Designing an antibody Fv against the ribosomal silencing factor RsfS

The chemical problem at this site was one of mixed character. On RsfS from Gemmatimonadota, aromatic and aliphatic side chains lay among acidic and basic ones, so a binder had to cover greasy surface without stranding the polar groups beside it. Every structure and outcome here came from computational prediction of the interface, not from measurement.

Target sequence: MAERPPSPGESIARRAAALASDMKANDILVLDLRGVTDMTDFFVIASGTSDTHVRAVAEHIQAGLKDGGVSTTMTEGLTQGRWALLDYAHTVIHVFHPTLRQYYQLERLWGDATPVPLNTEATQGAR

Starting antibody: VH: EVQLQESGAELMKPGASVKISCKATGYVQRLAIVEWIKQRPGHSLEWIGEIFPKFNRPYYNEKVKGKVTFTADASSNTAYMQLSSLTSEDSAVYYCARREEDETYWGQGTTLTVSS VL: DIELTQSPATLSVTPGDSVSLSCRASQSVSNYLHWYQQKSHESPRLLIKYASTLDSGIPSRFSGSGSGTDFTLSINSVETEDFGVYFCQQVYGSPSTFGGGTKLDIK

Co-folded model of the target and the binder:
């Protein structure tokens, strides 16, 4: 099956993953949801190490995307730092406290989605 | 602080379908997972599956695929479970459980009786 | 599926006794194991989350320990209100599963 053409959602997702890596987030994953659901095109999923770290990662992503001219349409859970969600319409970003990453296992709920290859040496080596 | 109210008890004929609701009220968080659990009389609890209401995305225990359908209306904080092609094996109490961060809330249970 | 085996199936005690209930998983679930109490005709009540954390409002006579595959719920000085069935639940794997339960009878 042919690769989907590039989209603004993919650009946002890749930049968000890089920003999460800058903040030393763990287990960073990007999922391509095109053809799986119409609700959004990409997920970015990452883990912090604490509620404070989850909030810091999410705020860094939000600030970095805003510097690039991209503003969120909605945020949830940012203050509590347990499950922070940043909605950019074509991309939705999830930053979890590590306990909740394992509990919710969103990547398994979307197990038919295609992972977007990232620079695994940079992101996975930061674990 | 969060209370879950399930729809009332149902007496159904074999082959019918039923839709059970689970409405959350109180200090409800927008990010939640709603789980459904079955308990037949004298048996342990059986996890049926869950739904992520924000995306209306269900995940089913393989053992119940084809039997149940989950939906959710996130704006009204209500989750639904439909059971189809009812048999006597579906007679049970059905609980919904809502997970919000580290907290889990349980509904009161909906008793389903399927008799010919 | 991750199987949870609870023992004993039934335990009869006198109020004031201390007891331990066992839950064994067929594979590691790390600390993603919860304990519930269910009284007749009631919804399950969460007692212990993540193996050892007491849920809000649960008496301190309840405690949980263990990780990986072997978990214990302890009740120090059982009270008459403690009778019922106790279930463990793993929330590590998919599907989530429950143990078969331990019935605590008060003599």
């Amino acid at each position: 099956m042919a690769e989907r053409p590039p989209s603004p959602g993919e650009s946002i997702a890749r930049r968000a993953a890089a920003l999460a890596s800058d903040m030393k987030a763990n287990d960073i994953l990007v999922l391509d949801l095109r053809g799986v659901t119409d609700m959004t095109d990409f997920f970015v999923i990452a883990s912090g190490t604490s509620d404070t770290h989850v909030r810091a990662v999410a705020e860094h992503i939000q600030a970095g995307l805003k510097d690039g001219g991209v503003s969120t349409t909605m945020t949830e859970g940012l203050t509590q730092g347990r499950w922070a969600l940043l909605d950019y319409a074509h991309t939705v970003i999830h930053v979890f406290h590590p306990t909740l990453r394992q509990y919710y296992q969103l990547e398994r709920l979307w197990g038919d989605a295609t992972p977007v290859p990232l620079n695994t040496e940079a992101t996975q080596g930061a674990r | 602080e969060v209370q879950l109210q399930e729809s009332g008890a149902e007496l159904m004929k074999p082959g019918a379908s039923v839709k059970i609701s689970c409405k959350a009220t109180g200090y409800v968080q927008r990010l939640a997972i709603v789980e459904w659990i079955k308990q037949r009389p004298g048996h342990s609890l059986e996890w049926i599956g869950e739904i992520f209401p924000k995306f209306n995305r269900p995940y089913y225990n393989e053992k119940v695929k084809g039997k149940v359908t989950f939906t959710a209306d996130a704006s009204s904080n209500t989750a639904y479970m439909q059971l189809s092609s009812l048999t006597s094996e579906d007679s049970a109490v059905y609980y919904c459980a809502r997970r919000e961060e580290d907290e889990t809330y349980w509904g009161q249970g909906t008793t389903l009786t399927v008799s010919s | 599926d991750i199987e949870l085996t609870q023992s004993p199936a039934t335990l009869s005690v006198t109020p004031g006794d201390s007891v331990s209930l066992s839950c064994r998983a067929s594979q590691s679930v790390s600390n993603y194991l919860h304990w519930y109490q269910q009284k007749s005709h009631e919804s399950p009540r969460l007692l212990i989350k993540y193996a050892s954390t007491l849920d809000s409002g649960i008496p301190s006579r309840f405690s949980g320990s263990g990780s990986g595959t072997d978990f214990t719920l302890s009740i120090n000085s059982v009270e008459t209100e403690d009778f019922g069935v106790y279930f463990c639940q793993q929330v590590y794997g998919s599907p989530s599963t429950f143990g078969g339960g331990t019935k605590l009878d008060i003599k």

Numbering runs sequentially along each chain. Antibody residues carry the label VH or VL, and unlabelled residues belong to the target. Each mutant was built on, and compared with, the best design so far, called the template.

Mutant 1. Following VH R30P, the complex was predicted to be more stable. In CDR-H1, VH Arg30 had formed a salt bridge with Glu76, whereas proline only rested against that residue. Elsewhere, VH Thr104 gained a hydrogen bond to Tyr103, while VL Ser94 lost Arg108 and VL Tyr32 lost Thr99. Proline may have steadied the loop, but the contacts offered no clear explanation. This became the template.

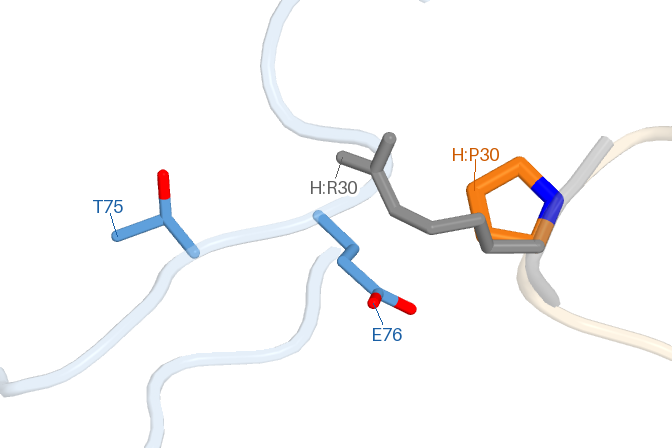
VH R30P beside Thr75 and Glu76, with the old side chain gray, the new one orange and the target's residues blue. Throughout, dashed lines are the polar contacts of just the one model drawn; only those that persist from model to model count as bonds in the text.

Mutant 2. According to the model, VH Q29S likely diminished binding. Neither glutamine nor serine made lasting contact with the target from this CDR-H1 position, so the contacts left the loss unexplained. The template stayed as it was.

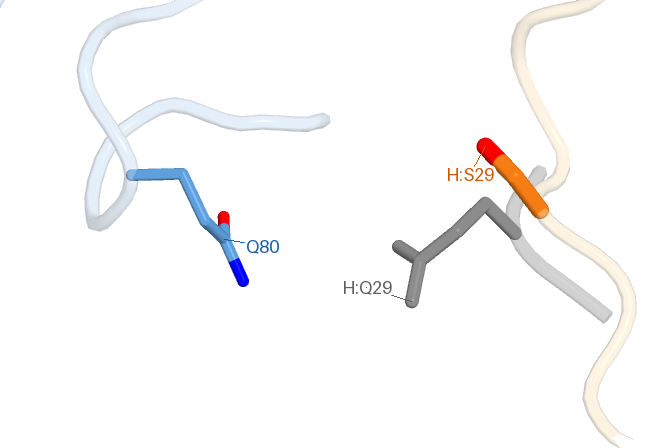
VH Q29S near Gln80.

Mutant 3. Relative to the template, VH Q29S together with VH E101Y greatly strengthened the predicted association. VH Ser29 again made no steady contact. In CDR-H3, VH Tyr101 kept the glutamate's backbone hydrogen bond to Tyr104 and added packing against Trp83 and Leu100. Among other shifts, VL Tyr32 regained Thr99. Since Q29S alone had been unfavorable, the tyrosine was the likelier cause, its ring covering hydrophobic surface that suited a carboxylate poorly. Both mutations were carried forward.

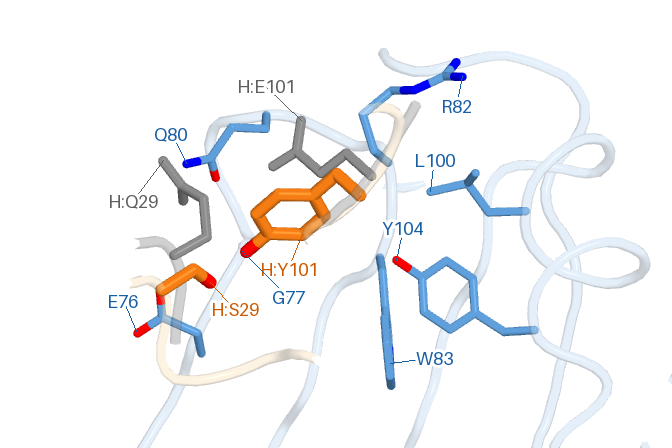
VH E101Y and VH Q29S, with target residues including Trp83, Leu100 and Tyr104.

Mutant 4. The VL S96P form was predicted to grip the target far less tightly. VL Ser96, in CDR-L3, had no steady target contact, yet with proline there the model could not place the antibody reliably. Proline restricts the backbone and may have distorted the loop that presented VL Val91 and VL Tyr92. The serine stayed.

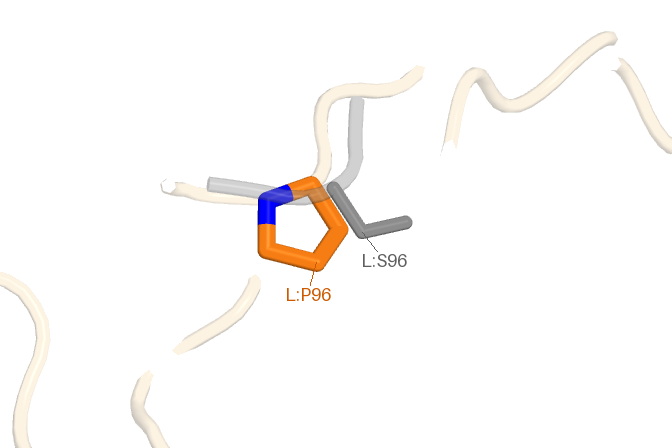
VL S96P, with no target residue close enough to be drawn.

Mutant 5. The computed consequence of VH I33F was much weaker binding. VH Ile33, in CDR-H1, had sat against Tyr104, and the mutant gave no trustworthy docked structure. The larger, rigid ring possibly lacked room where the branched aliphatic side chain had fitted. Isoleucine was retained.

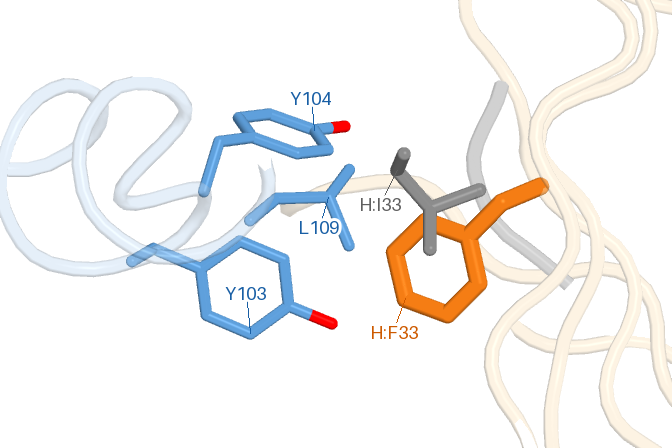
VH I33F near Tyr103, Tyr104 and Leu109.

Mutant 6. Under VH T104I, predicted affinity went up. In the template, this CDR-H3 threonine only grazed Tyr103, and isoleucine made no persistent contact at all. However, VH Arg99 no longer lay close to the like charge of Arg108. Relief of that repulsion may have helped, though the link was indirect. This mutant became the template.

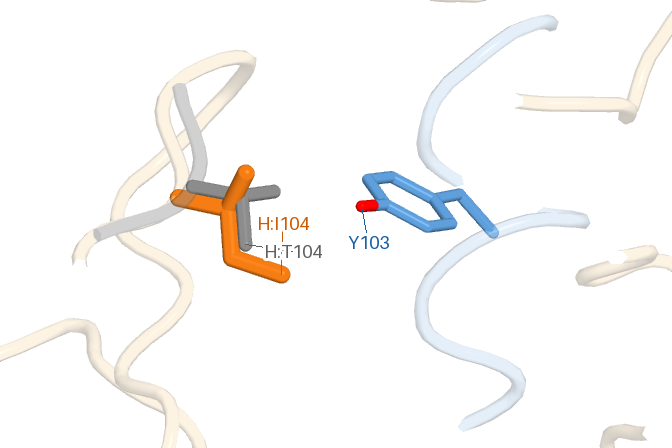
VH T104I near Tyr103.

Mutant 7. Following VH F55Y and VH Y101E, the modelled complex was far less stable. In CDR-H2, VH Phe55 had nestled among Met39, Phe43, Val92 and Trp110, and tyrosine kept all but Val92. VH Glu101 preserved the backbone bond to Tyr104 but traded the ring's packing on Gly77 and Trp83 for contact with Arg82. Both mutations brought more polar groups to hydrophobic surface, but their shares of the loss could not be separated. Neither was kept.

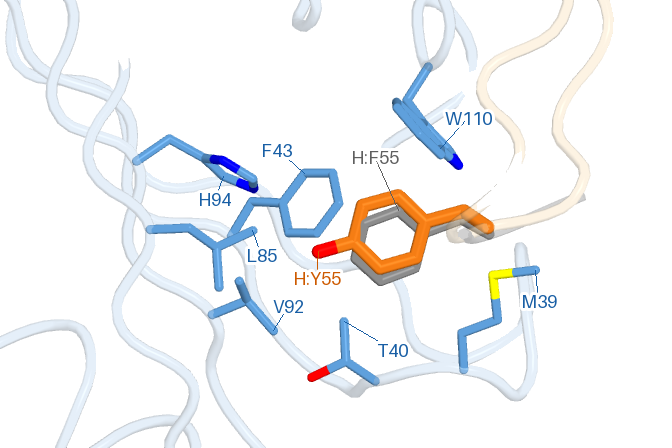
VH F55Y among target residues including Met39, Phe43, Val92 and Trp110.

Mutant 8. From what the model said, VH Y101D likely diminished binding sharply. Aspartate also kept the backbone bond and touched Arg82, without a salt bridge, while giving up Gly77 and Trp83. VL Tyr32 and VL His34 lost their hold on Tyr103 as well. This single mutation supported the inference that the position needed the ring's packing more than a negative charge. Tyrosine stayed.

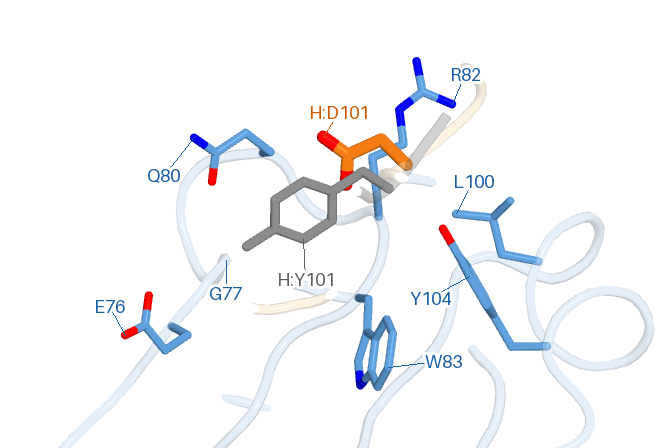
VH Y101D with target residues including Gly77, Arg82, Trp83 and Tyr104.

Mutant 9. Relative to the template, VH P30R left the predicted association about the same. Where proline had leaned on Glu76, arginine restored the salt bridge and reached Met74. Proline's earlier advantage thus seemed to depend on the surrounding sequence, and the salt bridge brought no net gain in either setting. Proline was retained.

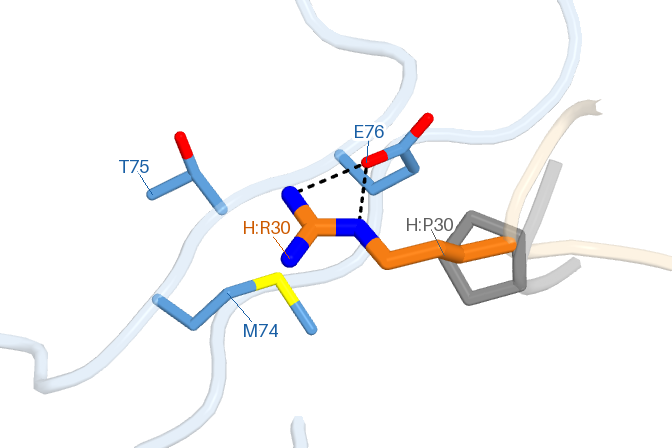
VH P30R beside Met74, Thr75 and Glu76.

Mutant 10. The form carrying VL Y32N and VL Y92L was expected to grip the target much less tightly. In CDR-L1, VL Tyr32 had hydrogen-bonded to the Thr99 backbone and lain against Thr99, Gln102 and Tyr103. In CDR-L3, VL Tyr92 had packed on Gln102 and bonded through its backbone to Gln102 and Gln105. The mutant could not be docked with confidence. Removing both rings probably stripped support from this helical face, though neither mutation could be singled out. Both were dropped.

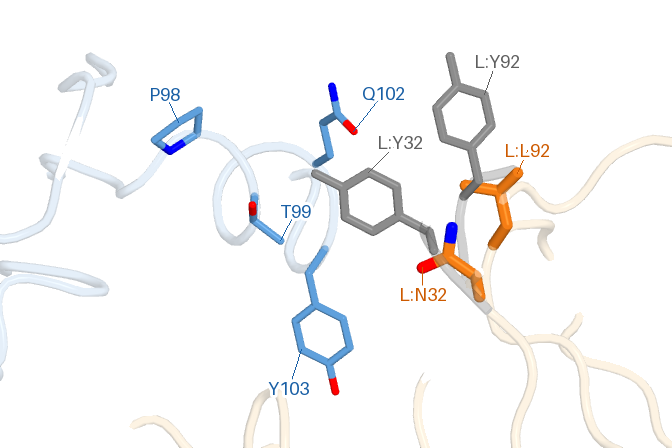
VL Y32N and VL Y92L near Pro98, Thr99, Gln102 and Tyr103.

Mutant 11. The predicted consequence of VH R57S was greatly weakened binding. From CDR-H2, VH Arg57 had packed along Leu109 and Trp110, hydrogen-bonded to the Leu109 backbone and paired with Asp112. Serine touched and hydrogen-bonded to Trp110, but lost Leu109 and Asp112. The site apparently rewarded both arginine's reach and its charge, and the template was unchanged.

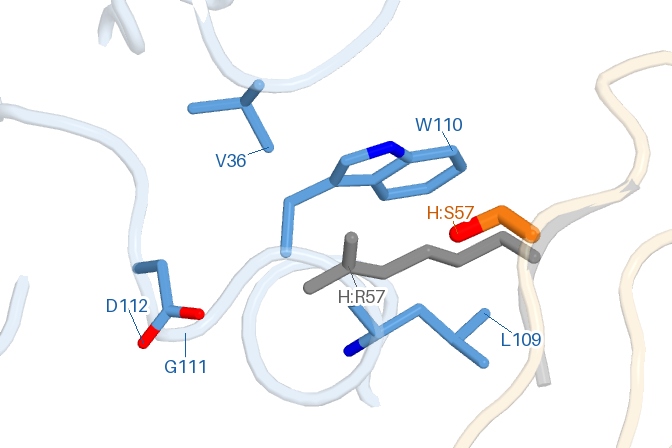
VH R57S with target residues including Leu109, Trp110 and Asp112.

Mutant 12. Under VH R99L, computed affinity fell steeply. Leucine still lay against Tyr103 and Tyr104, as this CDR-H3 arginine had, but its side chain could not hydrogen-bond to the Tyr103 backbone. VH Tyr101 also lost Gly77, and VL Tyr32 lost Tyr103. Hydrophobic contact alone seemed insufficient here, so arginine stayed.

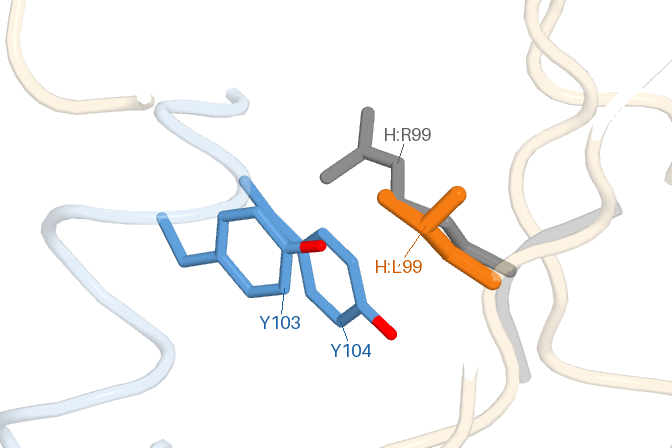
VH R99L beside Tyr103 and Tyr104.

Mutant 13. Following VL Y50V, the complex was predicted to be much less stable. In CDR-L2, VL Tyr50 had covered Thr99 and Tyr103, while valine, presumably too short, held neither. The losses extended further, with VH Phe52 leaving Trp110 and VH Arg99 leaving Tyr104. The mutation was discarded.

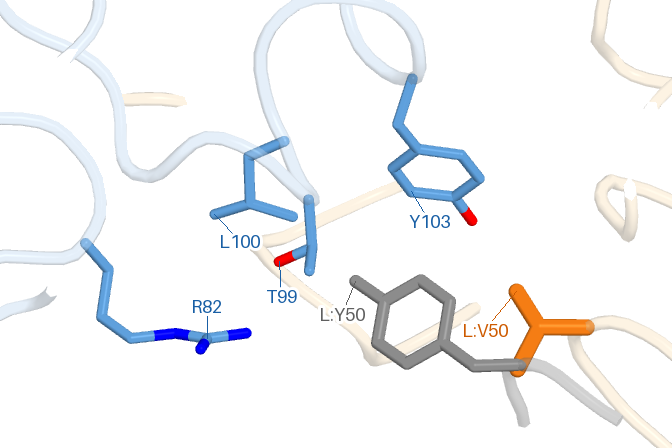
VL Y50V near Arg82, Thr99, Leu100 and Tyr103.

Mutant 14. By the model's account, VH I33W with VL Y32N likely diminished binding severely. No reliable complex emerged to show what replaced VH Ile33 against Tyr104, or VL Tyr32 against Thr99, Gln102 and Tyr103. Crowding by tryptophan would fit the phenylalanine result, but the missing tyrosine could also have been responsible. Neither mutation was adopted.

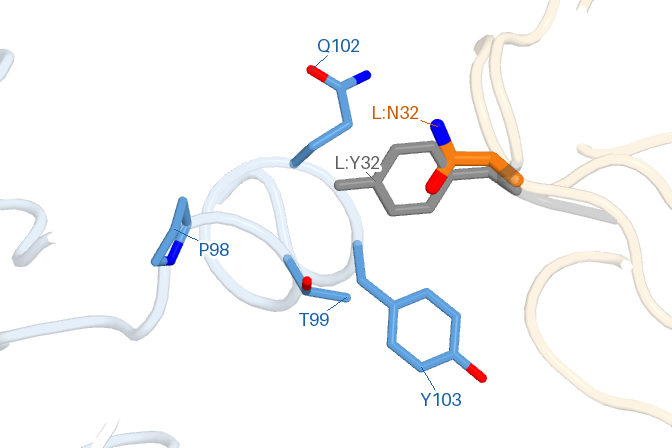
VL Y32N laid onto the earlier design's pose, near Pro98, Thr99, Gln102 and Tyr103.

Mutant 15. Relative to the template, VL H34M did not appreciably alter the predicted association. Methionine replaced this CDR-L1 histidine's hydrogen bond to Tyr103 with packing on the same residue. Among other shifts, VL Gly93 gained a backbone bond to Gln105, while VL Tyr32 lost its bond to Thr99. Gains and losses may have cancelled, and histidine was kept.

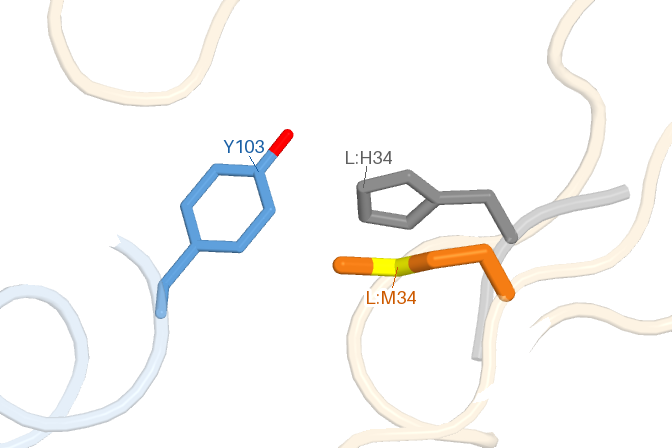
VL H34M beside Tyr103.

The best design overall was therefore mutant 6, carrying VH Q29S, R30P, E101Y and T104I with VL unchanged. Its interface was modelled with confidence, and it was predicted to bind far better than the starting antibody.

Final antibody: VH: EVQLQESGAELMKPGASVKISCKATGYVSPLAIVEWIKQRPGHSLEWIGEIFPKFNRPYYNEKVKGKVTFTADASSNTAYMQLSSLTSEDSAVYYCARREYDEIYWGQGTTLTVSS VL: DIELTQSPATLSVTPGDSVSLSCRASQSVSNYLHWYQQKSHESPRLLIKYASTLDSGIPSRFSGSGSGTDFTLSINSVETEDFGVYFCQQVYGSPSTFGGGTKLDIK

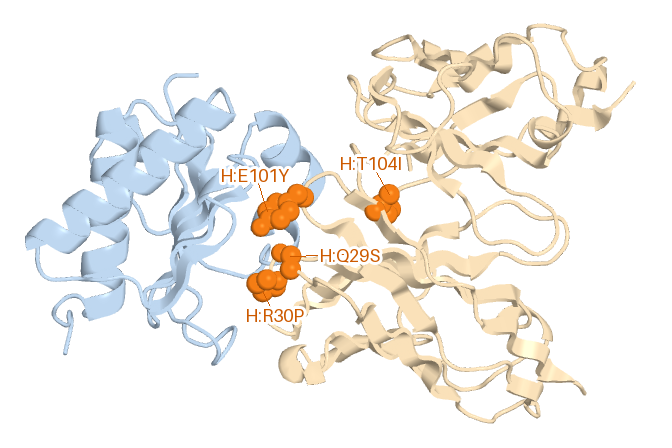
The whole final complex, with the target pale blue, the antibody pale orange and the side chains that differ from the start as orange spheres.

What did this target want? The predictions favored aromatic cover: VH Tyr101 against Trp83, and VL Tyr50 against Thr99 and Tyr103. They favored arginines that both packed and hydrogen-bonded to target backbone, with VH Arg57 at Leu109, beside its salt-bridge partner Asp112, and VH Arg99 at Tyr103. VL Tyr32 and VL Tyr92 on the helical face, and VH Phe55 in its hydrophobic pocket, also looked worth keeping, although they were changed only in pairs of mutations. Isoleucine was preferred to threonine at VH 104, while VH 30 and VL 34 tolerated either residue tried. The predictions argued against acids at VH 101, bulky rings in place of VH Ile33, proline at VL 96, and shortening the side chains at VH 57, VH 99 or VL 50.